Q: The target is the transcriptional repressor PagR from a Flavobacteriales bacterium: MIELKKLETASEMLKAIAHPMRIAIVDMLSDGKKLSVTEIHEALKIEQAVASHHLSILKNKGVLSHERMGKNCYYTLKHPRLSQIIICIDKCQNEI

The starting binder is a nanobody: EVQLVESGGGLVQAGGSLRLSCVASGIELKDGANAWYRQPPGNERDWVATILRVATKYADSVKGRFTVSRDNAKNTLYLQMNSLEPEDTATYYCWDIYNRIWGQGTLVTVSS

Structure prediction before any mutation:
């Protein structure tokens, strides 16, 4: 029996990723990468508040986790295989 | 051991083109996150462009004129600069986001 709660959770996770800036963030954190909010907002050239907003959405929906390493707080993919969604879509676009 | 070395700078007339190179050693640029910055004489270092695996982004002042690219076989980051203006005069630096290293810079001078 399929649990509707699990499907709702999966749907919310996909919705959280479905934004150009959040796609870029997920891709930047692929392959076990760790980045601070400062590094992310500087790389994407968006305001730190904007980056924090996107990171919060991704974290609250189970896409990212964060951890303290020394004085800094870093973000990582909560599940390493989530970046495969971006890679798969990118490959499909190259075929279209 | 790990370094980025820029080259290709020089004197060019307005409207001209120039291609900058940034060769990496001790790290691989493949699937990396890299950027170009520039520092005009007497001013702060300004962002020019970022290249990620799935995206590129440009400062408004260079959009449509500059193109960033990466050659993984040569472990080299490029900045193609077209339609150069005197305001593009600066020392250009490459930056590796994951390893947090800067190159030494290469000077570009655009004369009117």
């Amino acid at each position: 029996m399929i649990e509707l709660k699990k499907l709702e959770t999966a749907s919310e996770m996909l919705k959280a990723i479905a934004h150009p800036m959040r796609i870029a963030i997920v891709d930047m954190l692929s392959d076990g990468k760790k980045l601070s909010v400062t590094e992310i907002h500087e790389a994407l050239k968006i305001e730190q508040a904007v980056a924090s907003h996107h990171l919060s959405i991704l974290k609250n929906k189970g896409v990212l986790s964060h951890e303290r390493m020394g004085k800094n707080c870093y973000y990582t993919l909560k599940h390493p295989r989530l970046s495969q969604i971006i890679i798969c879509i990118d490959k499909c676009q190259n075929e279209i | 051991e790990v370094q980025l070395v820029e080259s290709g700078g020089g004197l060019v007339q307005a409207g001209g083109s120039l291609r900058l190179s940034c060769v990496a050693s001790g790290i691989e640029l493949k699937d990396g996150a890299n950027a170009w910055y520039r520092q005009p004489p007497g001013n702060e270092r300004d962002w020019v462009a970022t290249i990620l695996r799935v995206a590129t982004k440009y400062a408004d002042s260079v959009k449509g004129r500059f193109t960033v690219s990466r050659d993984n076989a040569k472990n080299t980051l490029y900045l193609q600069m077209n339609s150069l203006e005197p305001e593009d005069t600066a020392t250009y630096y490459c930056w590796d986001i994951y390893n947090r290293i800067w190159g030494q810079g290469t000077l570009v001078t655009v004369s009117s």

How does it sit?

A: Every structure and binding effect here is computed, not measured. Numbering is sequential along each chain, with no antibody scheme.

In CDR2, L52 rests on target M28 and V54 on target D27. Binder R53 salt-bridges target D27, hydrogen-bonds to S30 and touches I87. Binder T50 and K57 hydrogen-bond to the target backbone from A43 to K45, and framework W47 lies against K45. In CDR3, I97 meets target A43, Y98 engages target M28, K33 and L35, and R100 pairs with target E39.

Q: Does L52->F + V54->I + Y98->N sacrifice binding strength?

A: Yes, predicted strength falls sharply. The replacements disturb both binder contacts with target M28 and one with D27. No reliable pose emerges, so none can be singled out.

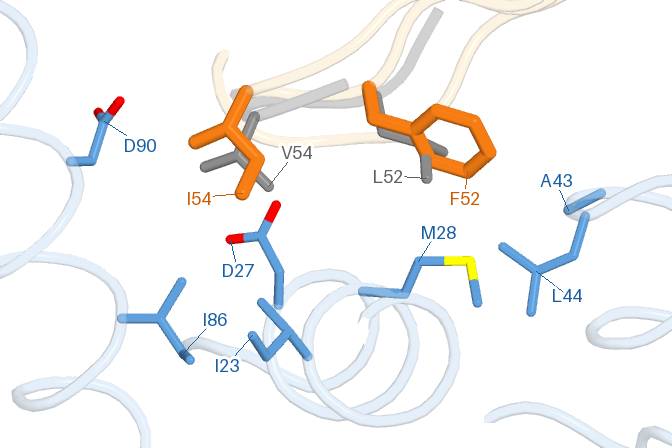
V54->I and L52->F near target D27 and M28, with old side chains gray, new ones orange and target residues blue. Dashes in these pictures mark polar contacts in a single prediction; the text goes by what most predictions agree on, which may be fewer bonds.

Q: Explain briefly how T50->R + R53->L + R100->S changes binding.

A: It severely erodes predicted binding, leaving no dependable pose. The arginines pairing with target D27 and E39 are gone, and a long side chain replaces the small threonine beside target A43. Any of these could contribute.

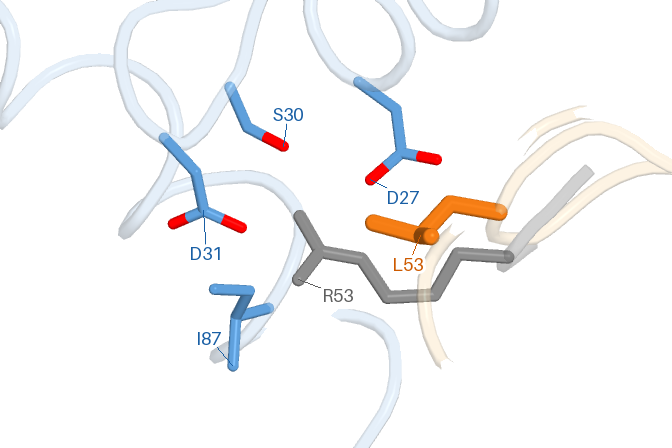
R53->L laid onto the earlier pose, near target D27, S30 and I87.

Q: Rate L52->I + V54->Q + Y98->G: helps, hurts, or neutral?

A: It hurts badly in the prediction, and the binder's placement is uncertain. Glycine removes the ring that lay on target K33 and L35, though the changes beside target D27 and M28 may also matter.

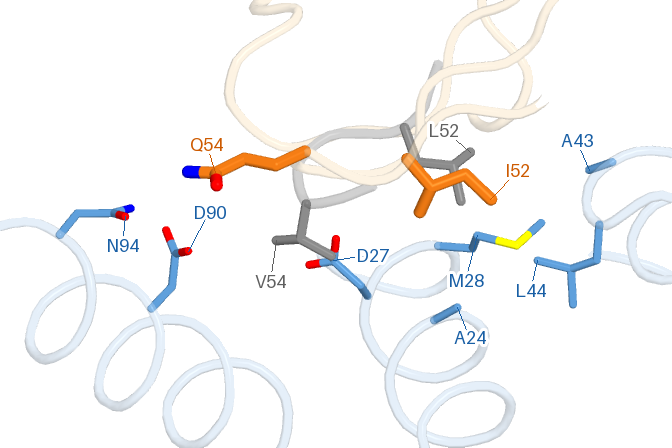
L52->I and V54->Q near target A24, D27 and M28.

Q: Does E28->L + A55->I + I97->L bind less well than the starting design?

A: No, it is predicted to bind better, and all three carry forward. Binder L97 trades target A43 for L35 and E39. Binder I55 grazes target M21, A24 and L44, where alanine had no lasting contact, while binder position 28 stays off the interface. Added hydrophobic contact may explain the gain.

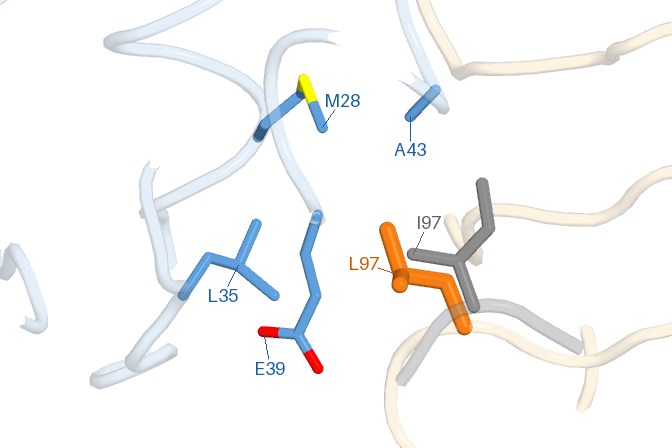
I97->L near target L35, E39 and A43.

Q: Does R53->N cost binding strength?

A: Yes, modelled strength drops. Asparagine hydrogen-bonds to target D27 and S30, but gives up the D27 salt bridge and the reach to I87. A new bond from framework Y37 to target K45 apparently does not compensate.

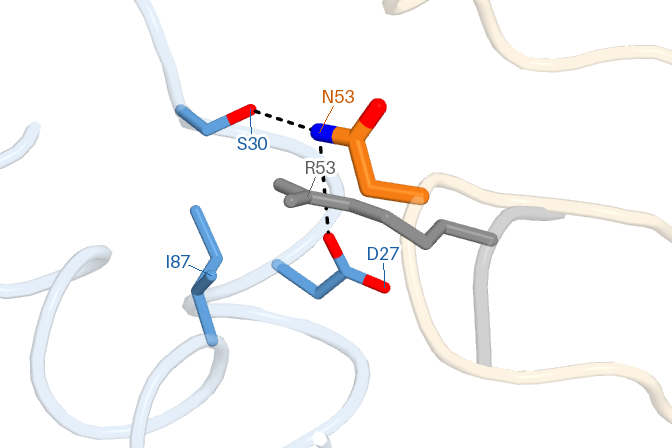
R53->N near target D27, S30 and I87.

Q: How does T50->I + V54->R + Y98->R change binding?

A: Computed binding deteriorates greatly, with no trustworthy pose. Long, charged arginines may fit poorly where valine met target A24 and D27 and tyrosine met target K33 and L35, but the three effects cannot be separated.

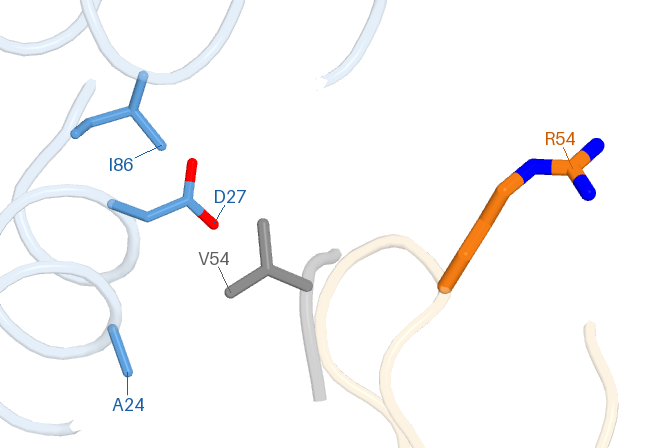
V54->R laid onto the earlier pose, near target A24, D27 and I86.

Q: Is D31->T + A33->I + R53->N helpful, harmful or neutral?

A: It is predicted to be helpful, and it becomes the best design so far. Binder I33 reaches target M28, L35 and A43, which alanine did not, and binder T31 brushes target K33. The pose shifts: binder N53 and V54 make backbone hydrogen bonds to target D27, while Y98 loses its bond to target M28. Since R53->N alone hurts, the CDR1 pair seems to make the difference, plausibly through isoleucine covering that hydrophobic patch.

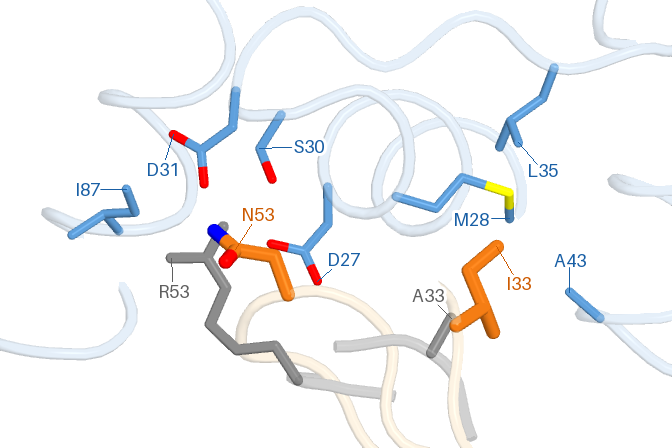
R53->N and A33->I near target D27, M28, L35 and A43.

Q: Does N53->L + V54->E + R100->Y bind less well than the best design so far?

A: Yes, far less well by prediction, and it finds no convincing pose. Glutamate may be repelled by target D27 and D90, leucine removes a polar group beside target S30, and tyrosine cannot keep the salt bridge binder R100 now makes with target E42.

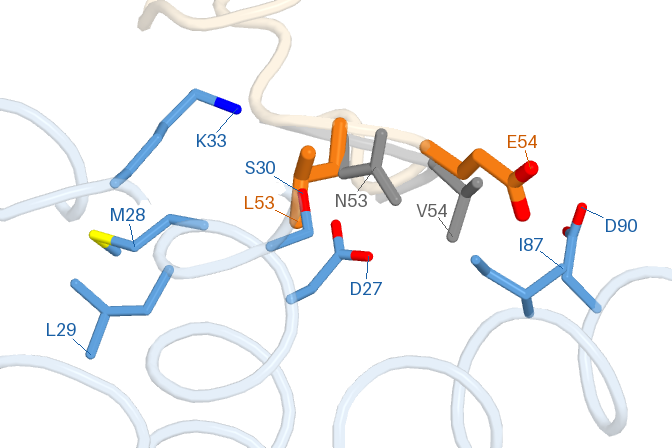
N53->L and V54->E laid onto the earlier pose, near target D27, S30 and D90.

Q: Does Y98->K sacrifice strength?

A: No, predicted strength is roughly preserved, though the variant is not kept. Lysine exchanges contact with target L35 for a salt bridge to E39 and a hydrogen bond to the K34 backbone, apparently an even trade.

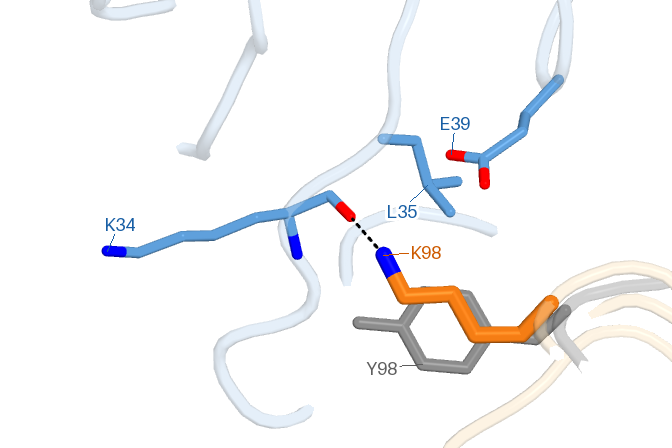
Y98->K near target K34, L35 and E39.

Q: What does L52->Y do to binding?

A: It greatly weakens predicted binding, leaving the pose unresolved. Leucine nestles against target A24 and M28, a nonpolar spot that probably cannot accommodate a larger ring with a polar tip.

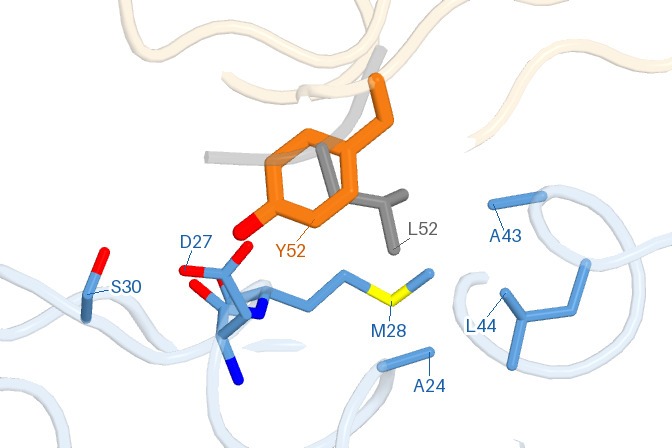
L52->Y near target A24, D27 and M28.

Q: How would you rate Y98->K + R100->K?

A: It helps predicted binding, and both are kept. Binder K98 bonds to target E39 and the K34 backbone while retaining contact with L35. Binder K100 loses arginine's salt bridge to target E42. Since Y98->K alone is neutral, R100->K seems to tip the balance, though its contacts do not explain why.

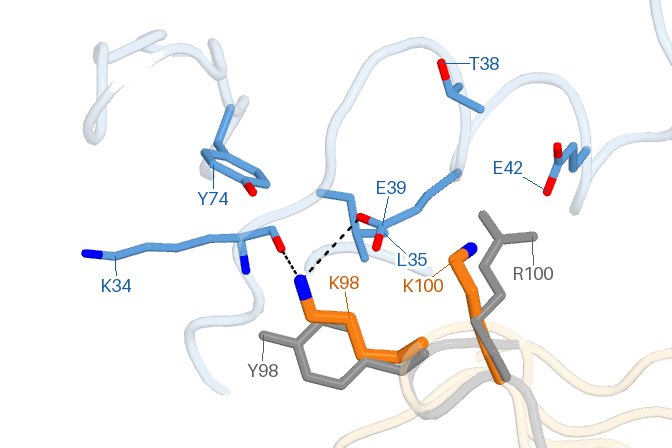
Y98->K and R100->K near target K34, L35, E39 and E42.

Q: Does G32->E + L97->K + K98->R bind less well than the best design so far?

A: Yes, it is expected to bind much less well. Binder K97 gains a salt bridge to target E42 but leaves A43, and binder R98 holds none of lysine's contacts. Binder E32, like glycine, only skims target K33, and framework Y37 loses its bond to target K45. Positive charge alone seems insufficient.

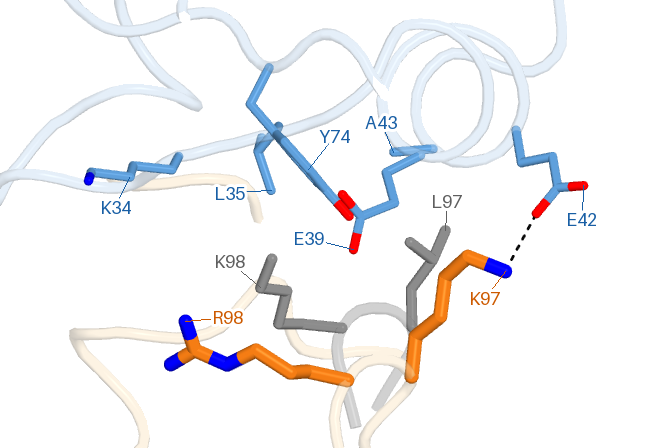
L97->K and K98->R near target L35, E39, E42 and A43.

Q: Does T31->N + G32->S + V54->I give up any strength?

A: No, computed strength is about the same, and the variant is set aside. Binder I54 adds contact with target I86 and I87, perhaps offset by L97 leaving target E42 and A43. Both CDR1 positions still only graze target K33.

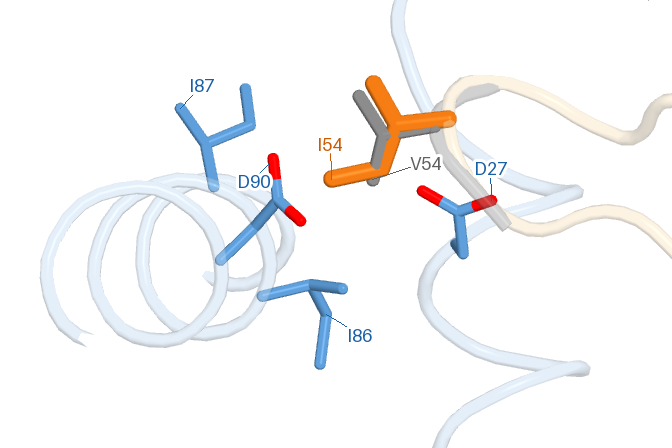
V54->I near target D27, I86, I87 and D90.

Q: Explain how G32->W + L52->A + K100->N affects binding.

A: It erodes modelled binding heavily. Tryptophan settles against target K33, but binder A52 touches target D27 and M28 rather than A24 and M28, and binder I33 loses target L35. Binder position 100 remains unengaged. Alanine may underfill leucine's space, though its effect is not isolated.

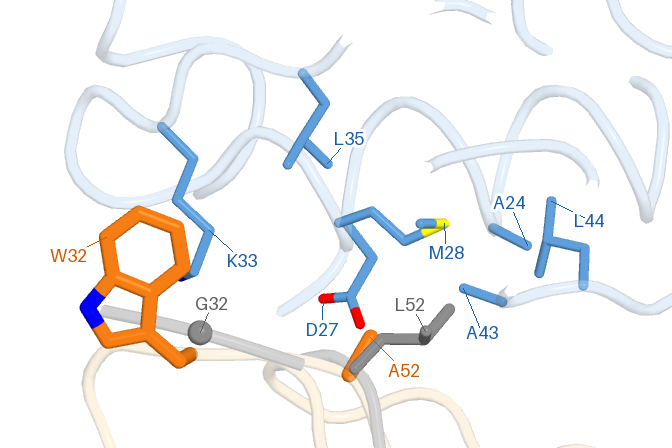
L52->A and G32->W near target A24, M28 and K33.

Q: Rate K57->L: helps, hurts, or neutral?

A: It helps in the prediction and carries forward. Both side chains lie against target L44, but leucine probably suits that nonpolar neighbor better than charged lysine does. Binder N53 also gains a hydrogen bond to target S30.

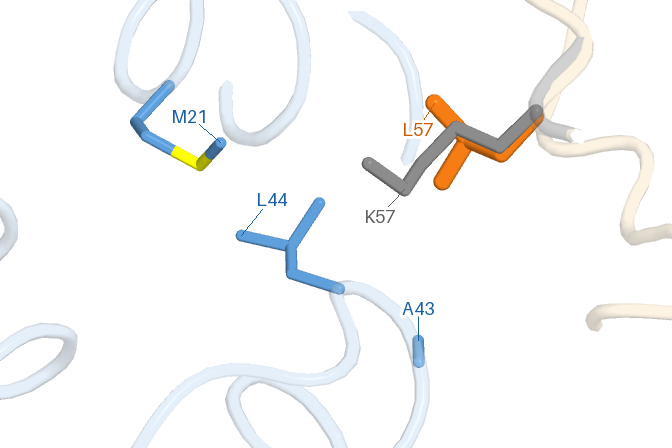
K57->L near target M21, A43 and L44.

Q: Is L52->Q + L57->P + K98->R weaker than the best design so far?

A: Yes, it is predicted to be far weaker. Glutamine keeps target M28 but loses A24, proline loses target L44, and arginine keeps lysine's polar bonds but loses target L35. The lost hydrophobic contact seems to outweigh new polar bonds to target D27 and E42.

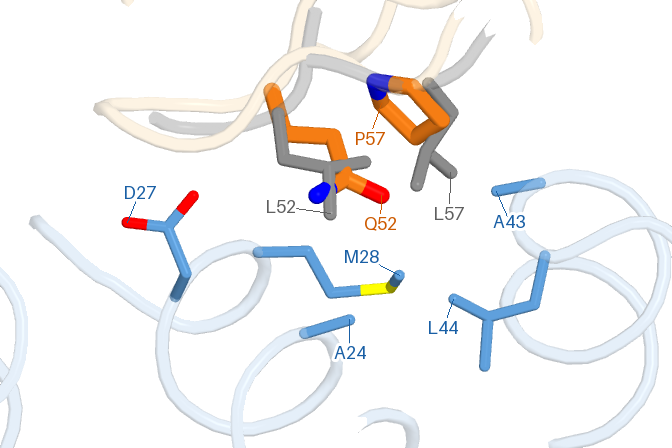
L52->Q and L57->P near target A24, M28 and L44.

Q: Does L29->V + G32->S + N34->L sacrifice binding strength?

A: No, predicted strength improves, and all three are kept. None of the new residues steadily touches the target, so they may act by reshaping CDR1. Binder T31 and I33 gain contacts with target K33, and K100 pairs with target E42. Yet binder I33 leaves target L35 and A43, and L97 leaves target E42, so the contacts explain this only partly.

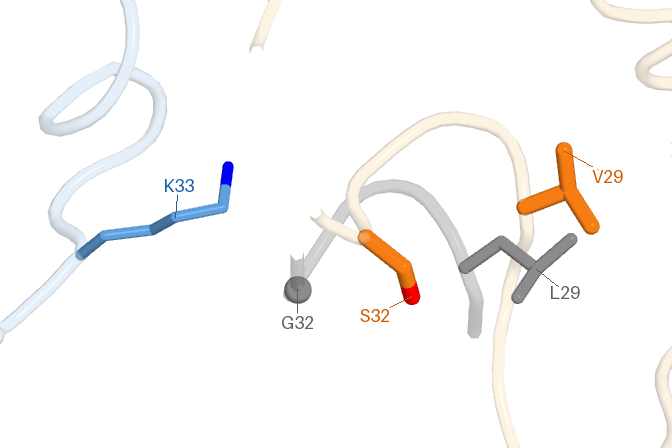
G32->S and L29->V with target K33.

Q: Explain how I33->M + T50->Y + N53->Y changes binding.

A: It sharply erodes predicted binding, gives no credible pose and is not kept. Tyrosine rings may be too bulky where binder T50 just brushes target A43 and where binder N53 hydrogen-bonds to target D27 and S30. Methionine also replaces the isoleucine resting on target M28 and K33, so the loss cannot be pinned on any one replacement.

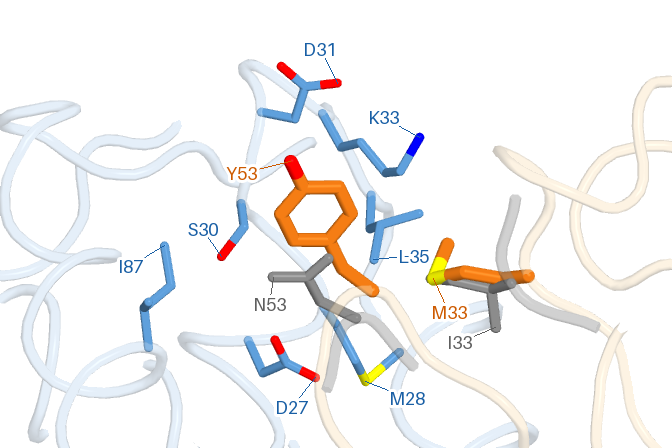
N53->Y and I33->M near target D27, M28, S30 and K33.

Q: Which design is best overall?

A: The variant that adds L29->V + G32->S + N34->L to the replacements kept earlier, with a confident modelled interface and far better predicted binding than the start: EVQLVESGGGLVQAGGSLRLSCVASGILVKTSILAWYRQPPGNERDWVATILNVITLYADSVKGRFTVSRDNAKNTLYLQMNSLEPEDTATYYCWDLKNKIWGQGTLVTVSS

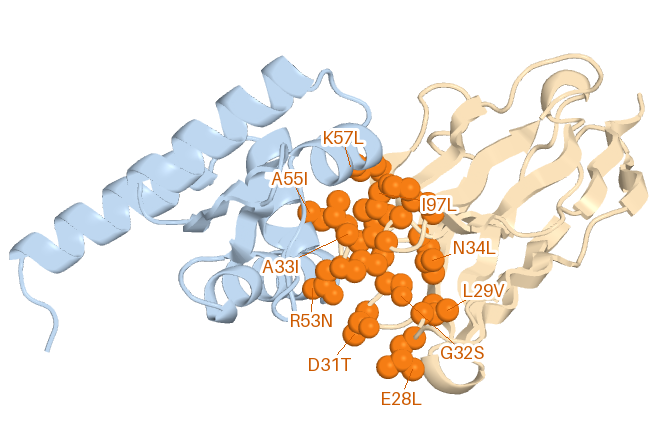
The final complex, with the target pale blue, the binder pale orange and side chains that differ from the start as orange spheres.

Q: What does this target want from a binder?

A: The predictions favor medium-sized aliphatic side chains: binder L52 on target A24 and M28, I33 on target M28 and K33, V54 and I55 around target I23, I86 and I87, L57 on target L44, and L97 on target E39 and A43.

Polar contacts complete the site. Binder positions 53 to 55 make backbone hydrogen bonds to target D27. Binder N53 also bonds to target S30, but is favored only alongside the CDR1 replacements. Binder T31 holds target K33, and framework Y37 and W47 hold target K45. Lysines at binder 98 and 100 are favored together near the acidic target E39 and E42, although only K100 shows a steady contact in the final model.

The clearest thing to avoid is tyrosine at binder 52. Every variant that replaces L52 or T50, or puts a charge at 54 or arginine at 98, is predicted to bind far worse, though apart from L52->Y these all come with other replacements.